Fitting a nanobody to a strand surface of a clover protein

A surface made of beta strands poses an awkward chemical problem. Exposed backbone groups need hydrogen bond partners, aromatic rings favor nonpolar company, and acidic side chains are costly to take out of water. The site considered here has all three. It belongs to a Trifolium protein annotated as a cytochrome P450, and the sequence may be just one domain.

Target: MKILSWNIRGLGGLEKRKAVSRLVGDKHPFILCLQETKMQVCDASLCSAIWGCSSYDFSYLSSVGASGGLLTIWDSSEVEVWASTSREHVLWCHGRFIKSGEHFYLANVYAPCDLCAK

Starting nanobody: QVQLQESGGGLVQAGGSLRLSCAASGITISGNYLAWYRQTPGKQRERIAIIKIGGGTEYVDSVKGRFTISRDDAKNTMYLQMNSLIPEDTAVYYCNLKNTEGGERYNFWGRGTQVTVSS

Co-folded model of the target and the binder:
């Protein structure tokens, strides 16, 4: 079981999406957490491009302008997520690992630099 | 209090259609794994359709192509469109929502709505 986290710093460009796709192909994570996506919308097309042809599901938190954004993608054949909610800078998922039946809570978190710039 | 209320059940002839609704109160359905189940007397409750967090849907083989699960987050309501109904679809239909706090003890269920398909 692998849970990977990566502060991607922009997911709008093709090169970053390819890099994430290679990581998924090399490591085969159960869950991938990306921070600073800078995407207002993450849709199935984006997720398919980075996760590939395996089963997946996902949840995201929109960026505010060009700042922030969170994306959590998981292998839906290994993980069943029942709920995903967000607040300010945290994207929560609650679910179970299918083989073991163990329940989990997972937080995808980032700290915005704009607090320091104000 | 979280409450789920199914509606739209009833008697329909084989080949007909029904749309079931499940209105939620006390919890928002967005960001939650949503499902429809059905149960015939003497059998275990069967999960027949789900909406995953990212919006993808899955169905058991017996309803695939005939049933469509959907949601309207603005109305806080989940739907099951049932087409090409057959007598074997006769059952009590339940909506199901898991919340952010819960294991199986925090599964929320509706009271169910009867669907009867006559030949």
């Amino acid at each position: 079981m692998k849970i990977l986290s990566w502060n991607i710093r922009g997911l709008g460009g093709l090169e970053k999406r390819k890099a994430v796709s290679r990581l998924v192909g090399d490591k085969h994570p159960f869950i991938l957490c990306l921070q600073e996506t800078k995407m207002q919308v993450c849709d199935a097309s984006l997720c398919s491009a980075i996760w590939g042809c395996s089963s997946y599901d996902f949840s995201y938190l929109s960026s505010v302008g060009a700042s922030g954004g969170l994306l959590t993608i998981w292998d839906s054949s290994e993980v069943e997520v029942w709920a995903s909610t967000s607040r300010e800078h945290v994207l929560w998922c609650h679910g179970r690992f299918i083989k073991s039946g163990e329940h989990f809570y997972l937080a995808n978190v980032y700290a915005p630099c704009d607090l320091c710039a104000k | 209090q979280v409450q789920l209320q199914e509606s739209g059940g009833g008697l329909v002839q084989a080949g007909g259609s029904l749309r079931l609704s499940c209105a939620a109160s006390g919890i928002t359905i967005s960001g939650n794994y949503l499902a429809w189940y059905r149960q015939t007397p003497g059998k275990q409750r069967e999960r027949i359709a789900i909406i995953k967090i990212g919006g993808g849907t899955e169905y058991v083989d017996s309803v695939k192509g005939r049933f469509t699960i959907s949601r309207d987050d603005a109305k806080n309501t989940m739907y099951l469109q049932m087409n090409s109904l057959i007598p074997e679809d006769t059952a009590v239909y339940y909506c199901n929502l898991k919340n952010t706090e819960g294991g199986e003890r925090y599964n929320f269920w509706g009271r169910g709505t009867q669907v009867t398909v006559s030949s």

All structures are computed, and every effect described is a model's judgment of the interface, with nothing measured. Residues are numbered sequentially along each chain, without an antibody numbering scheme. Each step makes substitutions in the template, the best design so far. The first template is the starting nanobody, which the model cannot place reliably on the target.

The first step changes Y to A at position 33 in CDR1 and N to G at position 99 in CDR3. The variant is predicted to bind more tightly and becomes the template. A33 forms a backbone-to-backbone hydrogen bond with the target's W82 and rests against it, while G99 only grazes the target's A83 and H94. Smaller residues may let the two backbones approach, though neither substitution can be credited alone.

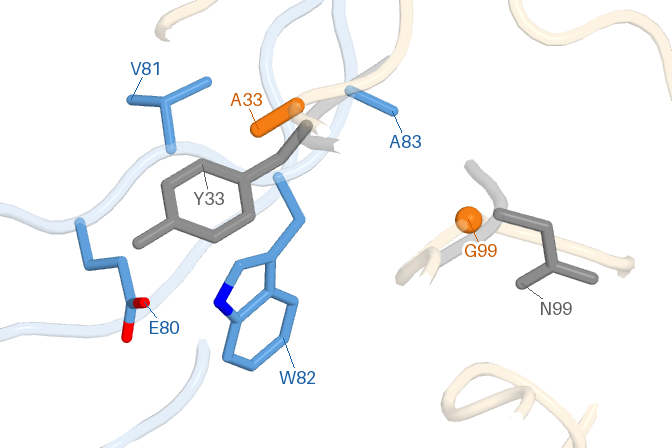
Y to A at 33 and N to G at 99 near target E80, V81, W82 and A83, with old side chains gray, new ones orange and target residues blue. Dashes in these pictures mark polar contacts in a single prediction; the description keeps to bonds found in a majority of the models.

Next comes K to P at position 98 in CDR3. Predicted binding is tighter, and the proline is kept. Both lysine and proline lie against the target's W82, but now the binder's T100 reaches that tryptophan too. Proline restricts the backbone, so it may hold the loop in a shape that presents its neighbor better.

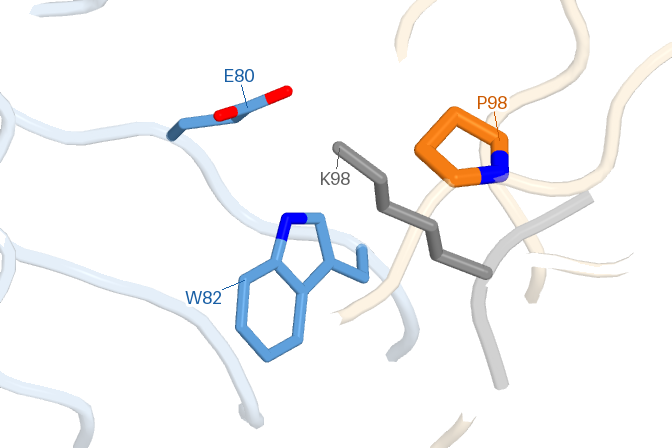
K to P at 98 beside target E80 and W82.

Step three combines P to W at position 98, T to Q at 100 and R to L at 105, all in CDR3. This design is predicted to bind far more weakly and has no reliable placement. In the template, P98 and T100 touch the target's W82, T100 also hydrogen bonds to its H103, and R105 leans on its H94. Disturbing any of these could be responsible.

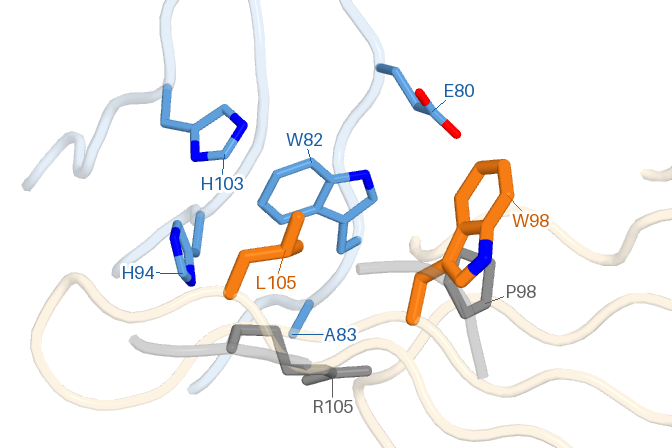
R to L at 105 and P to W at 98, overlaid on the template's pose near target W82, H94 and H103.

In CDR1, step four changes G to P at position 31 and A to G at 33. Much weaker binding is predicted, without a dependable pose. The original residues hydrogen bond through their backbones to the backbones of target S84 and W82. Proline has no amide hydrogen to donate, and glycine gives up a methyl group and adds flexibility, so either might loosen this pairing.

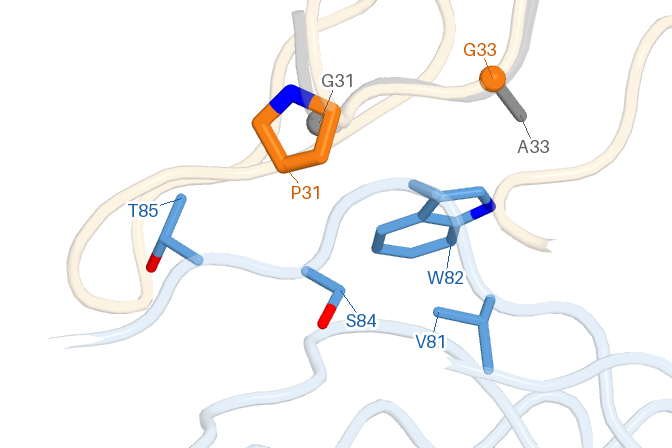
G to P at 31 and A to G at 33, overlaid on the template's pose near target W82 and S84.

Step five brings I to F at position 29 in CDR1, with T to P at 100 and Y to R at 106 in CDR3. The result is predicted to bind far more tightly, and all three enter the template. Positions 29 and 106 make no lasting target contact before or after. P100 lies against the target's W82 and H94, whereas threonine engaged W82 and H103. The binder's I53 trades contact with target S59 for S84, P98 eases away from W82, and the salt bridge from binder R47 to target E80 disappears. A rigid nonpolar ring plausibly suits these aromatic neighbors, but the proline's share of the gain is not isolated.

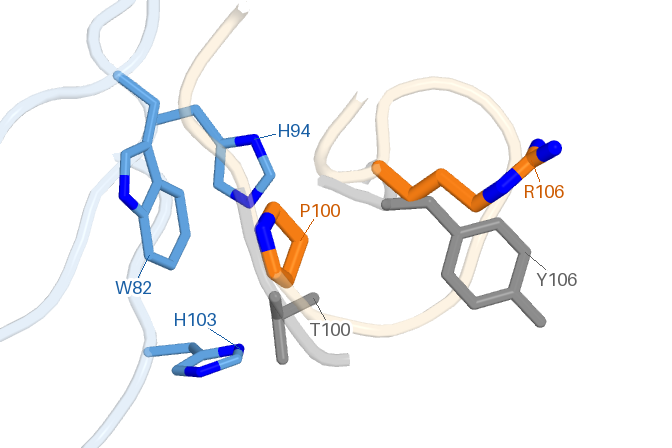
T to P at 100 and Y to R at 106, with target W82, H94 and H103.

Step six substitutes N to S at position 32, I to Y at 53 and R to K at 105. Predicted binding is much weaker, and no convincing pose emerges. N32 and R105 only brush the target, but I53 in CDR2 nestles among its W74, V81, A83 and S84 while hydrogen bonding through the backbone to D57. Tyrosine may be too large for that space, although it does not arrive alone.

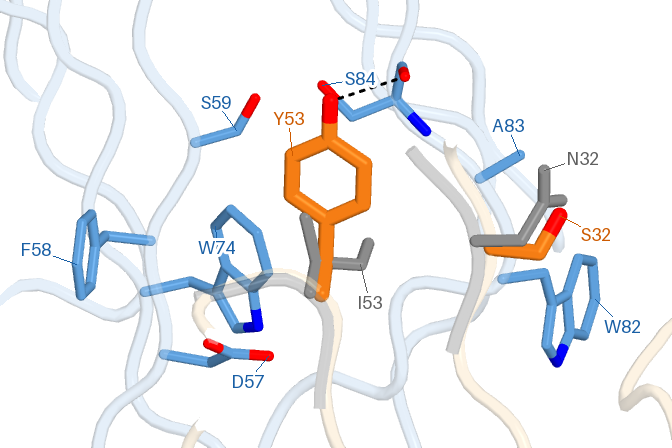
I to Y at 53 and N to S at 32 near target D57, W74, W82, A83 and S84.

With G to M at position 31 and P to V at 100, step seven is predicted to bind far more weakly. M31 keeps the backbone bond to target S84 and adds side chain contact there, while the binder's I53 loses its own contact with S84. V100 touches the target's W82 and H103 in place of W82 and H94, and the R47 salt bridge returns. Methionine may displace I53, or valine may relax CDR3.

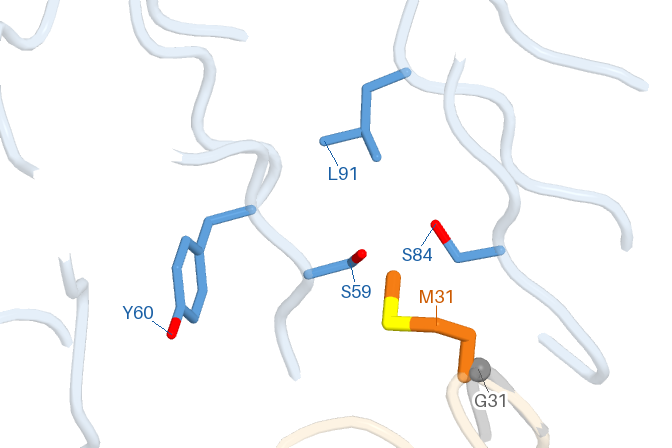
G to M at 31 near target S59, Y60, S84 and L91.

Step eight pairs G to D at position 99 with R to L at 105. The model predicts far weaker binding and cannot settle on a placement. Both original residues only skim the target's W82, with R105 also near A83, so lost contacts explain little. Aspartate might crowd the loop or put a charge where water is scarce.

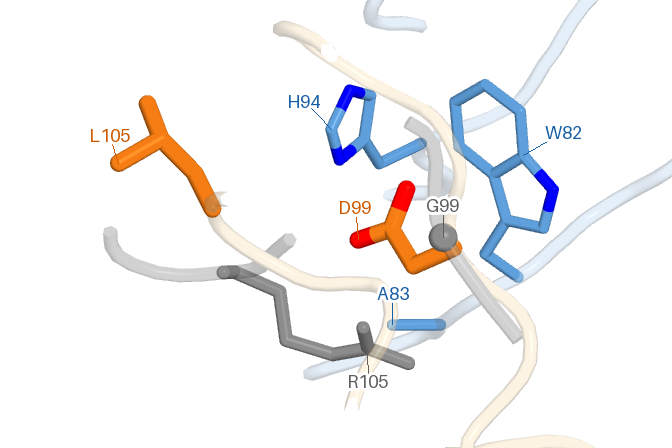
R to L at 105 and G to D at 99, overlaid on the template's pose near target W82, A83 and H94.

Step nine makes a single substitution, G to Y at position 99, and is predicted to bind much more weakly. Tyrosine reaches the target's W82, H94 and H103, which looks attractive beside glycine's faint contact. However, the binder's P100 loses its hold on both W82 and H94. The inference is that glycine serves by leaving room, or by allowing a bend that seats the proline. New contacts can cost better ones next door.

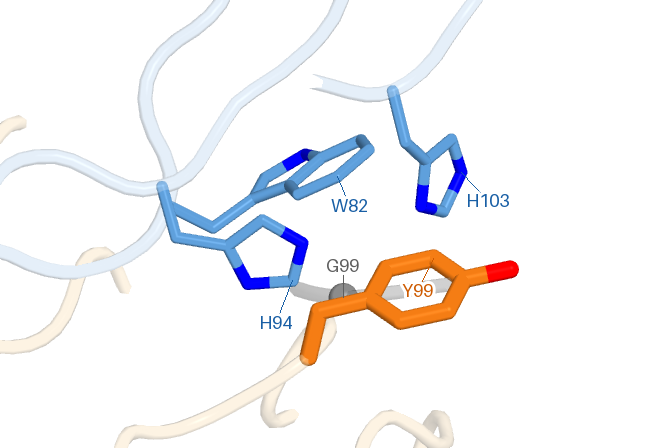
G to Y at 99 with target W82, H94 and H103.

For step ten, the substitutions are I to S at position 53 and R to E at 105. Binding is predicted to be far weaker, with no trustworthy pose. Small, polar serine would leave isoleucine's largely nonpolar niche underfilled. Glutamate reverses a charge near a target surface that carries acidic residues, so it may contribute as well.

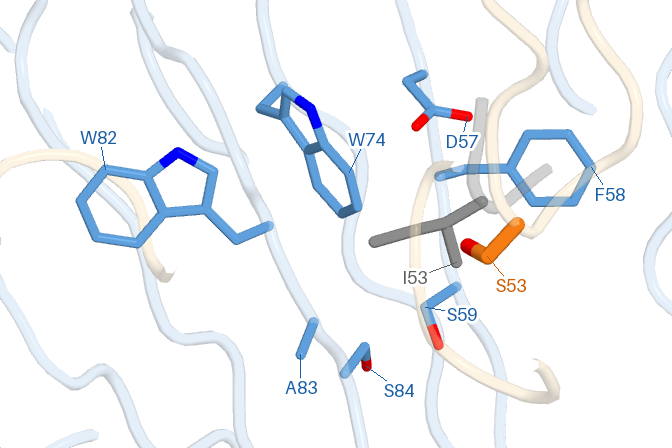
I to S at 53, overlaid on the template's pose near target D57, W74, A83 and S84.

Step eleven makes I to V at position 53, P to R at 98 and R to S at 105. It is predicted to bind much more weakly. Valine, one carbon shorter, keeps the bond to target D57 and the contacts with W74, V81 and A83, but no longer reaches S84. R98 forms a salt bridge with target E80, and both R98 and S105 touch W82. These additions apparently fail to offset a looser fit at 53 or the loss of proline's stiffness.

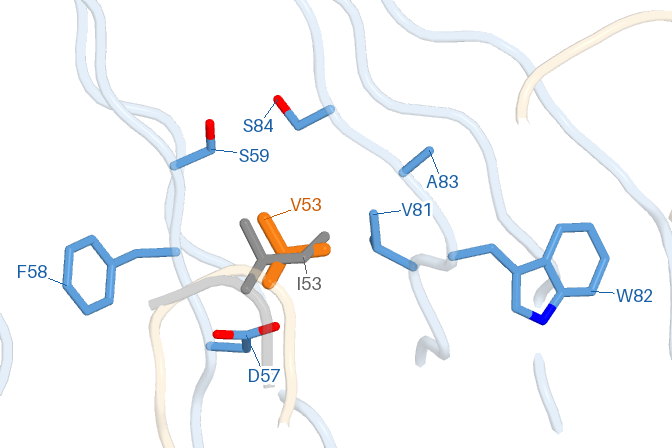
I to V at 53 near target D57, V81, A83 and S84.

Step twelve introduces G to K at position 55, P to F at 98 and G to K at 99. The prediction is far weaker binding and an uncertain placement. G55 in CDR2 only brushes the target's D57, and the other two sit lightly by its W82. All three originals can shape turns, so the cost may lie in loop geometry.

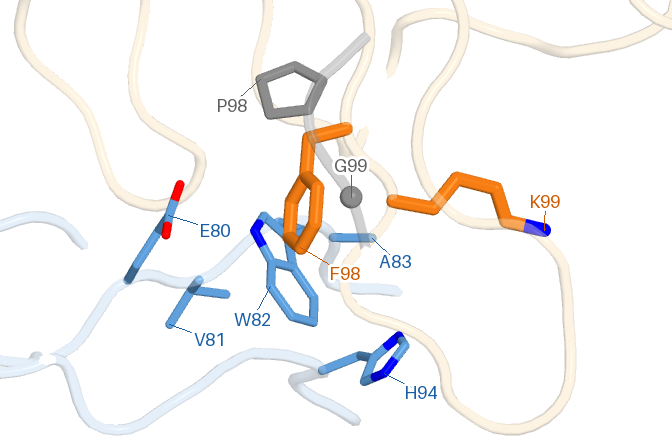
P to F at 98 and G to K at 99, overlaid on the template's pose near target E80, W82 and H94.

In step thirteen, P to N at position 98 and G to R at 99 give a design predicted to bind far more weakly. The nanobody adopts a different pose, and neither new residue keeps a stable target contact. The original pair touches the target only lightly, which again suggests a role in shaping CDR3.

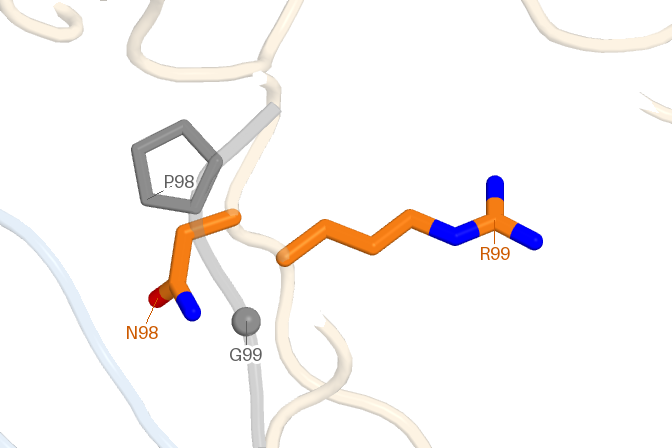
P to N at 98 and G to R at 99, with the template overlaid on the new pose and no target residue close enough to draw.

Step fourteen changes A to Y at position 33, P to D at 98 and P to Q at 100. Much weaker binding is expected, and the model finds no reliable pose. Restoring the starting tyrosine may obstruct the backbone pairing with target W82, while removing both prolines could free CDR3 and forfeit the ring lying against W82 and H94.

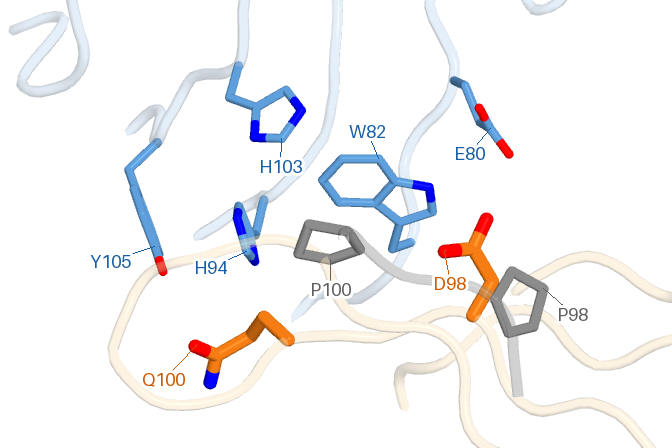
P to Q at 100 and P to D at 98, overlaid on the template's pose near target E80, W82 and H94.

G to W at position 99 and P to V at 100 make up step fifteen. This variant is predicted to bind far more weakly and lacks a settled placement. Tryptophan may crowd the target's W82 and H94, as tyrosine seems to, and valine removes the proline that rests on them.

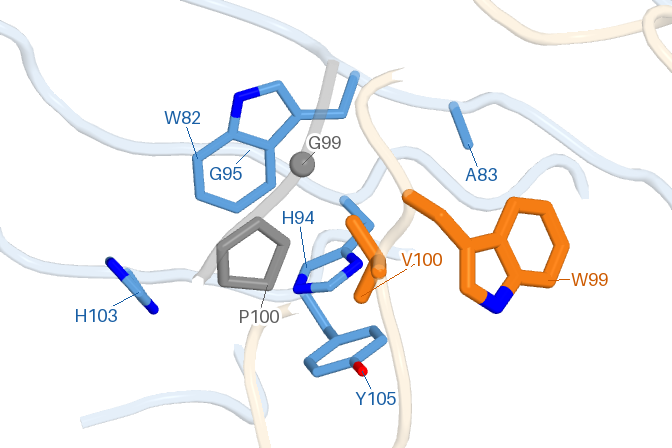
P to V at 100 and G to W at 99, overlaid on the template's pose near target W82, H94 and H103.

Step sixteen changes G to R at position 54 and G to N at 99. Predicted binding is far weaker, and the pose shifts. R54 touches the target's D57 and F58 but loses glycine's backbone hydrogen bonds to them, and the binder's K52 and I53 lose their bonds to that strand too. N99 gains hydrogen bonds to the target's H94 and Y105, which apparently do not repay the disruption of CDR2.

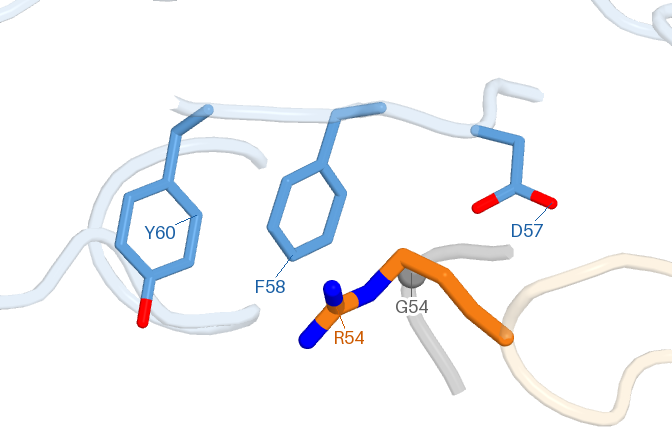
G to R at 54 near target D57, F58 and Y60.

The best design is the template from step five, predicted to bind far more tightly than the start, with a confidently modelled interface. It carries F29, A33, P98, G99, P100 and R106.

Final nanobody: QVQLQESGGGLVQAGGSLRLSCAASGITFSGNALAWYRQTPGKQRERIAIIKIGGGTEYVDSVKGRFTISRDDAKNTMYLQMNSLIPEDTAVYYCNLPGPEGGERRNFWGRGTQVTVSS

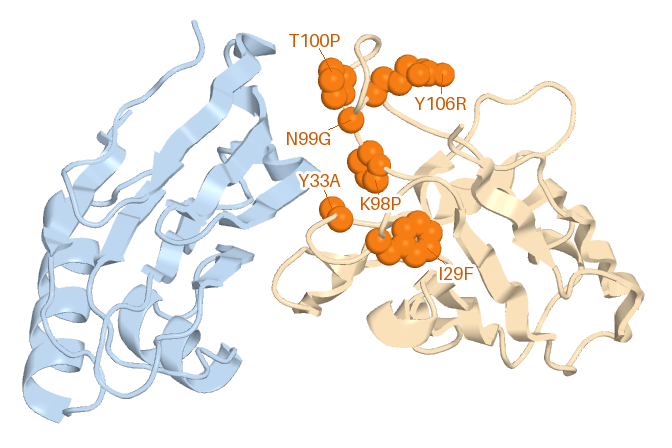
The whole final complex, with the target pale blue, the binder pale orange and side chains that differ from the start as orange spheres.

On this target, the predictions favor backbone pairing supported by compact side chains. In CDR1, G31 and A33 bond to the backbones of target S84 and W82. In CDR2, K52, I53 and G54 hydrogen bond along target Y56 to F58, with glycine preferred at 54 and isoleucine filling the niche by target W74, V81, A83 and S84. In CDR3, the favored run is P98, G99 and P100, ending with a nonpolar ring against target W82 and H94. F29 and R106 come with the largest gain, but have no evident contact role.

The predictions argue against bulk at 33, a side chain at 99, resizing I53 or removing either proline, although most of that evidence comes from combined substitutions. They also give little reason to pursue a salt bridge to target E80, which appears in several designs predicted to bind more weakly and is absent from the best.